Substitutions in a nanobody designed against a PC4 domain protein

The target is the transcriptional coactivator p15 (PC4) C-terminal domain-containing protein from Amygdalobacter.

Target sequence: MDTQTTSTNRRREPNETVKFVIKRHIAVLSEANSGWKRELNIVAWNDGPERYDIRDWNPEHKKMGRGIGLNENEVTALVKALSA

Starting nanobody, numbered sequentially rather than by an antibody scheme: QVQLQESGGGLVQAGGSLRLSCAASGHTSDILIMGWFRQAPGKEREFVGAILWFIGSTSYADSVKDRFTISRDNAKNTVYLEMNNLKPEDTAVYYCAAAEKIYLRLDPASRYDYWGQGTQVTVSS

Folding the sequences together gives this model.
Amino acid sequence: MDTQTTSTNRRREPNETVKFVIKRHIAVLSEANSGWKRELNIVAWNDGPERYDIRDWNPEHKKMGRGIGLNENEVTALVKALSA
Amino acid sequence: QVQLQESGGGLVQAGGSLRLSCAASGHTSDILIMGWFRQAPGKEREFVGAILWFIGSTSYADSVKDRFTISRDNAKNTVYLEMNNLKPEDTAVYYCAAAEKIYLRLDPASRYDYWGQGTQVTVSS
């Protein structure tokens, strides 16, 4: 079983498996009673470039919820905004 | 604008431990990443590890993983490198570095805006 999952923003190819690799785990932001965690990771999708990614994951990291990817400038801006 | 000063280097026997400090001064509120690099004689400067300042998340080079620990003291604007189970191949000048942006890859030295002068660590066999 590979660790690939799909983005919920896709409008095409409903049966196509989305490949993903979690390159680096950074933090758990919250945990639900179900055991799912909202995490900040660095993820590469479908052999694409790495991005920061905030997303819900099941404990085995085999299933994912909706999330958002952030580039370096967006993460920098976010941290600076919260640190002000 | 930011000045970095390392301390805590010295001579230590193989298997021993040492803690390095890096004190930051000046416009330190702009620092988002602190990193440690090292340079052994005749070798290029190599990444040791880094810490995301506000989150505390750390990453390390494979050669030092499980032996070295980076921590921070925000009140003192200081990061530490705790080095355990030291080996002769850890002998190097250790440099502290800081960056004002968050990057996906923290190991390229070009990511870091400010650098300390370095502190010598010598591990005898």

All structures and effects described here are computed, and none is measured.

1. The first mutant of the starting nanobody is p.Phe54Tyr + p.Glu100Ile + p.Leu106Ile. Phe54 in CDR2 rests on the target's helical Val79 and Ser83. In CDR3, Glu100 grazes target Thr76 and Lys80, and Leu106 grazes target Arg24. The combination is expected to reduce affinity and is not kept. No reliable binding mode emerges, leaving the cause unresolved.

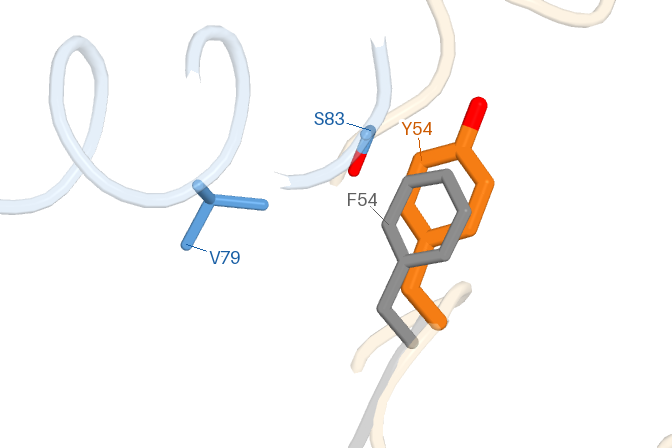
The p.Phe54Tyr mutant overlaid on the parent's pose near target Val79 and Ser83, with the old side chain gray, the new one orange and target residues blue. Each close-up shows one of several predicted models, with close polar atoms joined by dashes; some don't hold up in repeat predictions, and the text doesn't count them.

2. In p.Phe54Lys + p.Tyr103Pro + p.Pro108Thr, Phe54 is again replaced. Tyr103 lies against target Glu72 and forms a backbone hydrogen bond with target Tyr52, while Pro108 has no persistent contact. Reduced affinity is expected, and the parent stays. The complex cannot be modelled confidently; proline, which lacks an amide hydrogen and restricts the backbone, may disturb CDR3.

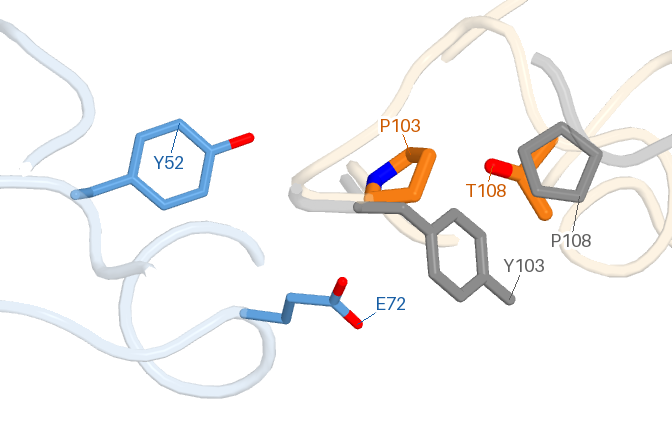
p.Tyr103Pro and p.Pro108Thr, with target Tyr52 and Glu72.

3. Alone, p.Tyr103Phe removes the hydroxyl from the ring beside target Glu72. Affinity is expected to stay about the same, so the parent is retained. Phe103 keeps the backbone bond to target Tyr52 but loses the Glu72 packing, and binder Arg111 gains a salt bridge to that glutamate. The hydroxyl appears dispensable here.

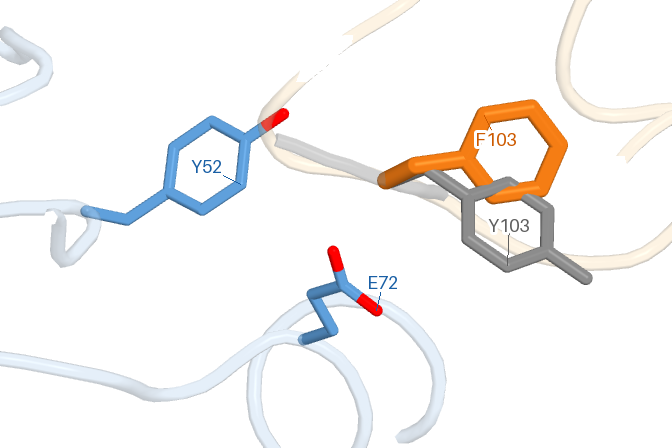
p.Tyr103Phe, with target Tyr52 and Glu72.

4. Next, p.Leu52Asn + p.Phe54Tyr + p.Tyr103Pro pairs two earlier substitutions with a change at binder Leu52, which lightly touches target Arg24 and Ile26. This mutant is expected to reduce affinity and is dropped. Its placement is uncertain. Pro103 is again a suspect, though it is never tested alone.

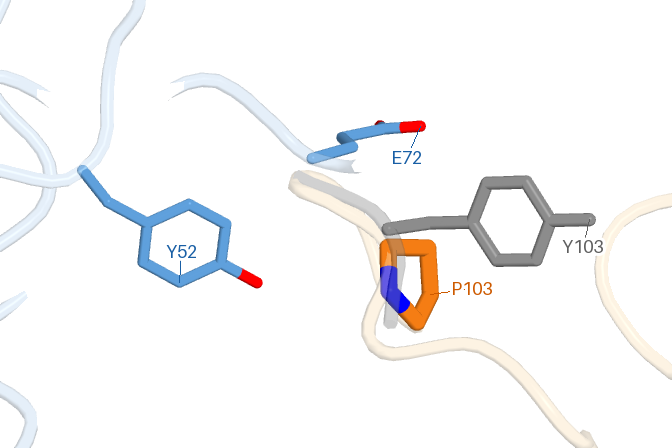
p.Tyr103Pro, with target Tyr52 and Glu72.

5. The pair p.Leu32Gln + p.Ile102Leu alters CDR1 and CDR3. Leu32 contacts target Val79 and Lys80; Ile102 sits against target Tyr52 and Val75, with a backbone hydrogen bond to Thr76. The pair is expected to enhance affinity and becomes the parent. Gln32 shifts to target Thr76. Leu102 keeps its predecessor's contacts, reaches target Val79 and gains a backbone bond to target Tyr52, while Tyr103 loses its own. Binder Lys101 gains packing and a salt bridge with target Glu72, and Ser57 a backbone bond to target Arg24. Leucine may fit this hydrophobic patch better, but the two contributions cannot be separated.

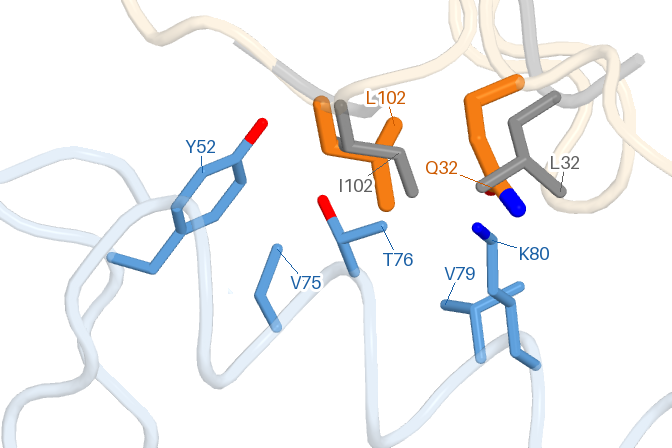
p.Ile102Leu and p.Leu32Gln, with target Tyr52, Val75, Thr76, Val79 and Lys80.

6. The substitution p.Leu104Met changes a CDR3 residue nestled among target Ile42, Glu50, Arg51, Tyr52 and Glu72, with a backbone bond to the last. Little change in affinity is expected, and Leu104 stays. Methionine reproduces these contacts, probably because it is similarly sized and nonpolar. Elsewhere, Ser57 loses its backbone bond to target Arg24, and Tyr103 its packing on target Glu72.

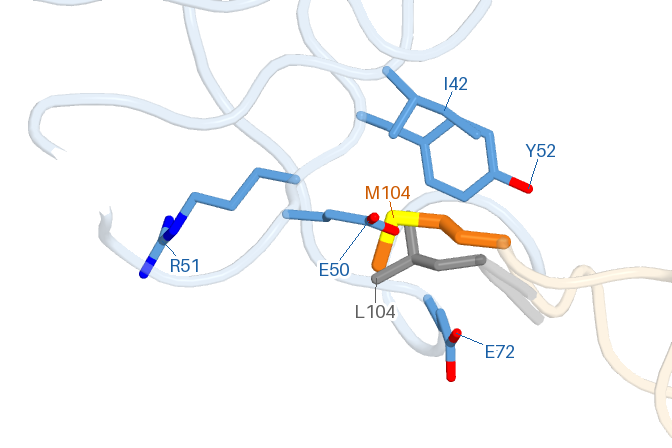
p.Leu104Met, with target Ile42, Glu50, Arg51, Tyr52 and Glu72.

7. With p.Leu102Val, the side chain touching target Tyr52, Val75 and Val79 loses one carbon. This is expected to reduce affinity sharply, and leucine remains. No dependable complex is obtained. Because isoleucine also branches at the beta carbon yet makes contacts here, valine's shorter reach is the likelier problem.

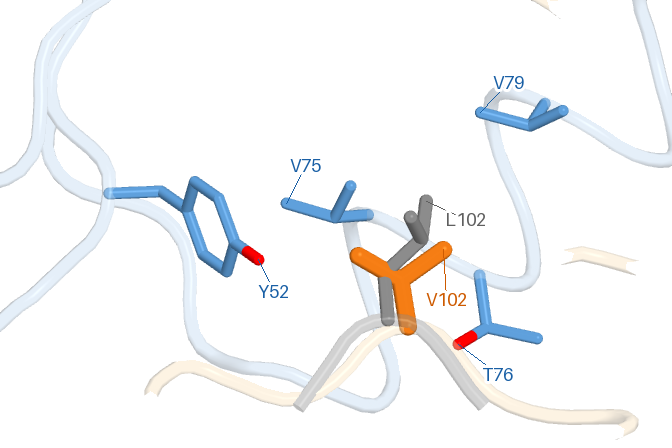
p.Leu102Val, with target Tyr52, Val75, Thr76 and Val79.

8. In p.Phe54Tyr + p.Ser57Gly + p.Leu104Met, the newly varied residue is Ser57 of CDR2, which hydrogen-bonds to target Arg24 and lies against Ile26. A large reduction in affinity is expected, and the mutant is discarded. It has no well-defined binding mode. Met104 is neutral alone, pointing toward the CDR2 changes; glycine may remove side-chain contacts and loosen the loop.

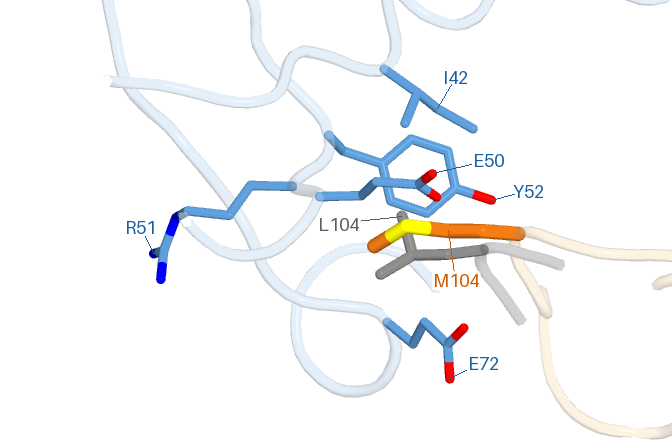
p.Leu104Met, with target Ile42, Glu50, Arg51, Tyr52 and Glu72.

9. The mutant p.Phe54Leu + p.Lys101His replaces both the ring on target Val79 and Ser83 and the lysine that salt-bridges target Glu72 and hydrogen-bonds to Asn73. It is expected to reduce affinity greatly and is not kept. The model gives no trustworthy placement. Shorter, mostly uncharged histidine probably cannot sustain the salt bridge, although Leu54 may also contribute.

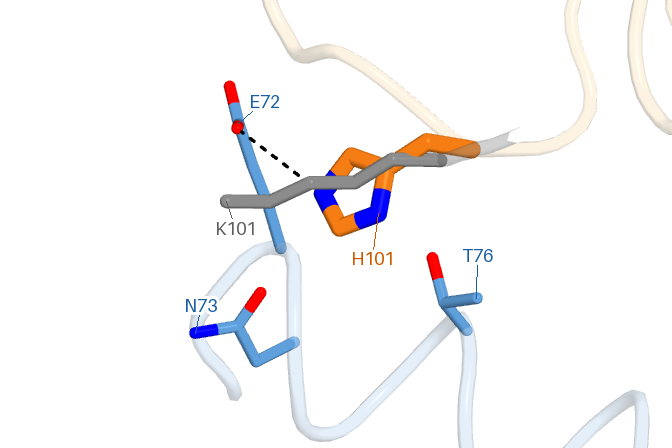
p.Lys101His, with target Glu72, Asn73 and Thr76.

10. On its own, p.Phe54Ser puts a small polar residue in place of the ring covering target Val79 and Ser83. Affinity is expected to be much reduced, so Phe54 stays. The binding mode becomes uncertain, suggesting that this stretch of helix needs a bulky, largely nonpolar partner.

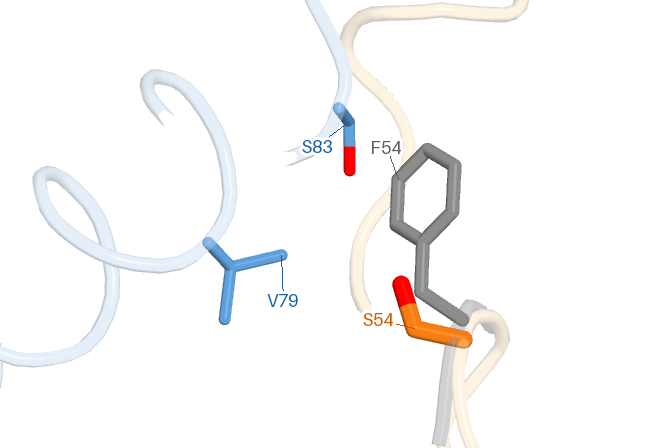
p.Phe54Ser, with target Val79 and Ser83.

11. All three CDRs change in p.Gln32Met + p.Ser59Arg + p.Lys101Asn. Gln32 touches target Thr76, Ser59 brushes target Arg24, and Lys101 pairs with target Glu72. Together they are expected to reduce affinity strongly, and the parent stands. No credible complex results. Asn101 removes a favorable charge and Arg59 could repel target Arg24, but neither effect is isolated.

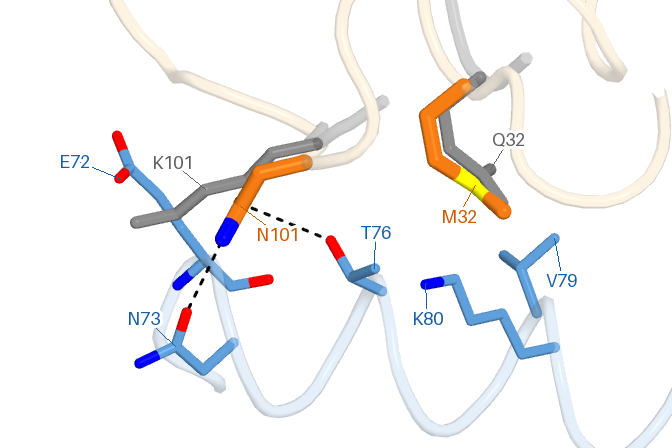
p.Lys101Asn and p.Gln32Met, with target Glu72, Asn73, Thr76, Val79 and Lys80.

12. In p.Phe54Pro + p.Tyr103Phe + p.Leu106Ile, the original residues respectively cover target Val79 and Ser83, touch Glu72 and graze Arg24. Greatly reduced affinity is expected, and none is kept. The nanobody cannot be placed reliably. Since Phe103 is neutral in an earlier parent, losing the aromatic ring at 54 is a plausible cause.

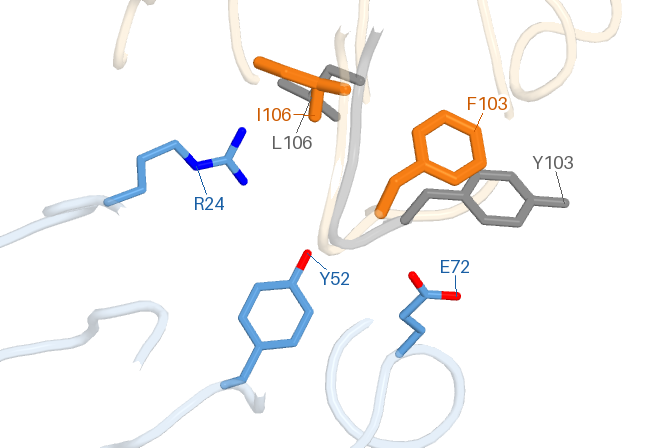
p.Tyr103Phe and p.Leu106Ile, with target Arg24, Tyr52 and Glu72.

13. The mutant p.Leu52Phe + p.Ser59Tyr + p.Leu106Ala changes three residues in marginal contact with target Arg24; Leu52 also brushes target Ile26. It is expected to reduce affinity substantially and is set aside. No convincing pose is found. Two added rings might crowd the site, but such light contacts do not explain the result.

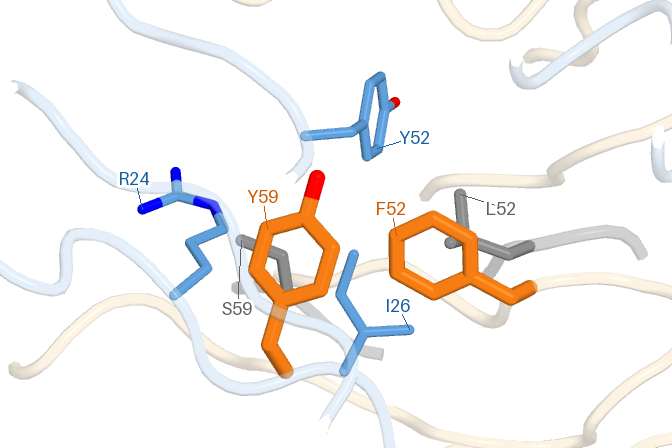
p.Leu52Phe and p.Ser59Tyr, with target Arg24, Ile26 and Tyr52.

14. The single substitution p.Leu104Tyr revisits the residue surrounded by target Ile42, Glu50, Arg51, Tyr52 and Glu72. It is expected to enhance affinity and is carried forward. Tyr104 gives up target Ile42 but keeps the other contacts, reaches Asn71, and adds a backbone hydrogen bond to Arg24 and a bond to the Glu72 main chain. Binder Leu106 now packs against target Arg24, while Ser57 loses its bonds there. A broad ring with a hydroxyl probably suits this partly polar site better than leucine or methionine.

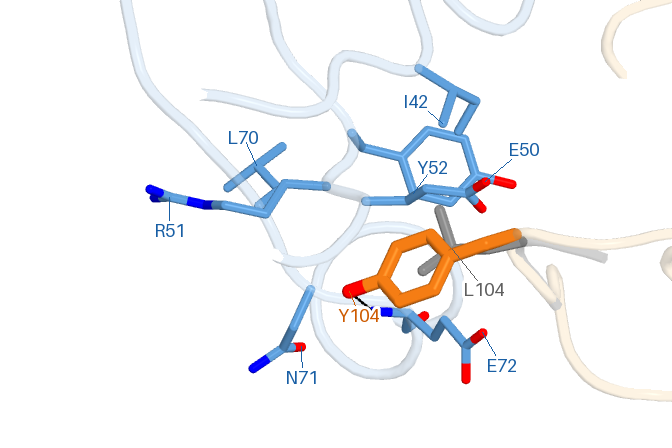
p.Leu104Tyr, with target Ile42, Glu50, Arg51, Tyr52, Leu70, Asn71 and Glu72.

15. With p.Ala109Leu, a CDR3 residue lacking any lasting target contact is enlarged. Affinity is expected to be severely reduced, and alanine is retained. The mutant has no reliable pose, which the contacts do not explain; the extra bulk may distort the loop.

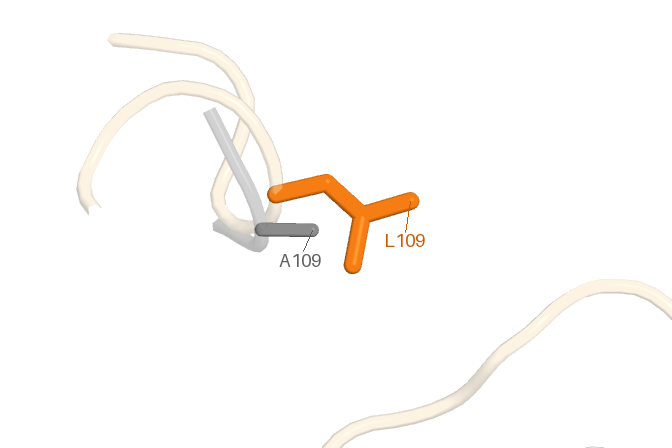
The p.Ala109Leu mutant overlaid on the parent's pose, with no target residue close enough to draw.

16. In p.Phe54Tyr + p.Pro108Ile + p.Arg111Lys, only Phe54 has steady contacts in the parent, with target Val79 and Ser83. Enhanced affinity is expected, and this mutant becomes the parent. Tyr54 preserves both contacts and binder Ile55 joins it on Val79, while Ile108 and Lys111 make no steady contact. Altered loop shape may help, but no single substitution can be credited. The earlier losses with Tyr54 may therefore reflect its companion substitutions or parent.

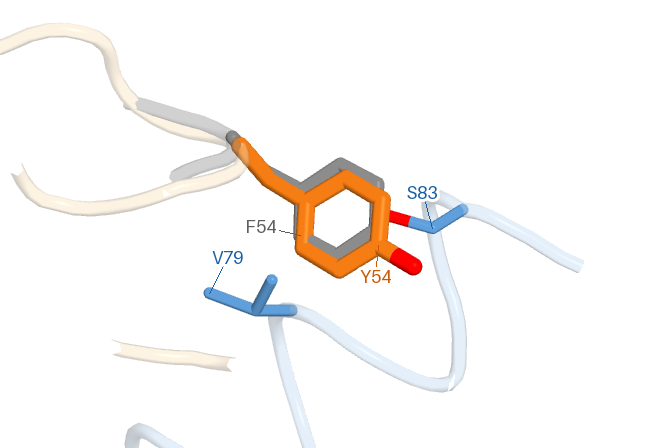
p.Phe54Tyr, with target Val79 and Ser83.

Mutant 16 is the best design and is expected to enhance affinity greatly over the start. It carries p.Leu32Gln + p.Phe54Tyr + p.Ile102Leu + p.Leu104Tyr + p.Pro108Ile + p.Arg111Lys, and its interface is modelled with confidence.

Final sequence: QVQLQESGGGLVQAGGSLRLSCAASGHTSDIQIMGWFRQAPGKEREFVGAILWYIGSTSYADSVKDRFTISRDNAKNTVYLEMNNLKPEDTAVYYCAAAEKLYYRLDIASKYDYWGQGTQVTVSS

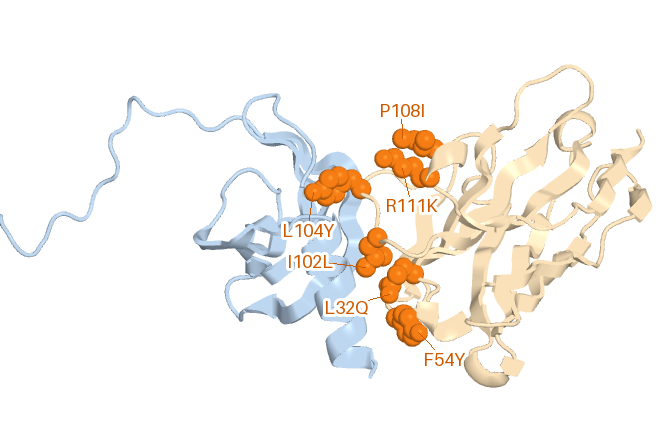
The final complex, with the target pale blue, the nanobody pale orange and side chains that differ from the start as orange spheres.

The predictions favor a nanobody that covers the target helix from Glu72 to Ser83 and the neighboring strands. CDR3 carries most of the interface, with a positive Lys101 opposite target Glu72, Leu102 reaching target Tyr52, Val75 and Val79, and either tyrosine or phenylalanine at 103. Position 104 favors tyrosine, which combines packing with hydrogen bonding between the target's strand and helix. In CDR2, an aromatic residue at 54 covers target Val79 and Ser83, and Ser57 meets target Ile26.

The clearest changes to avoid are shortening residue 102, placing a small polar residue at 54 and enlarging Ala109. Proline at 103, glycine at 57 and loss of the Lys101 charge also look unfavorable, though only in combination with other substitutions.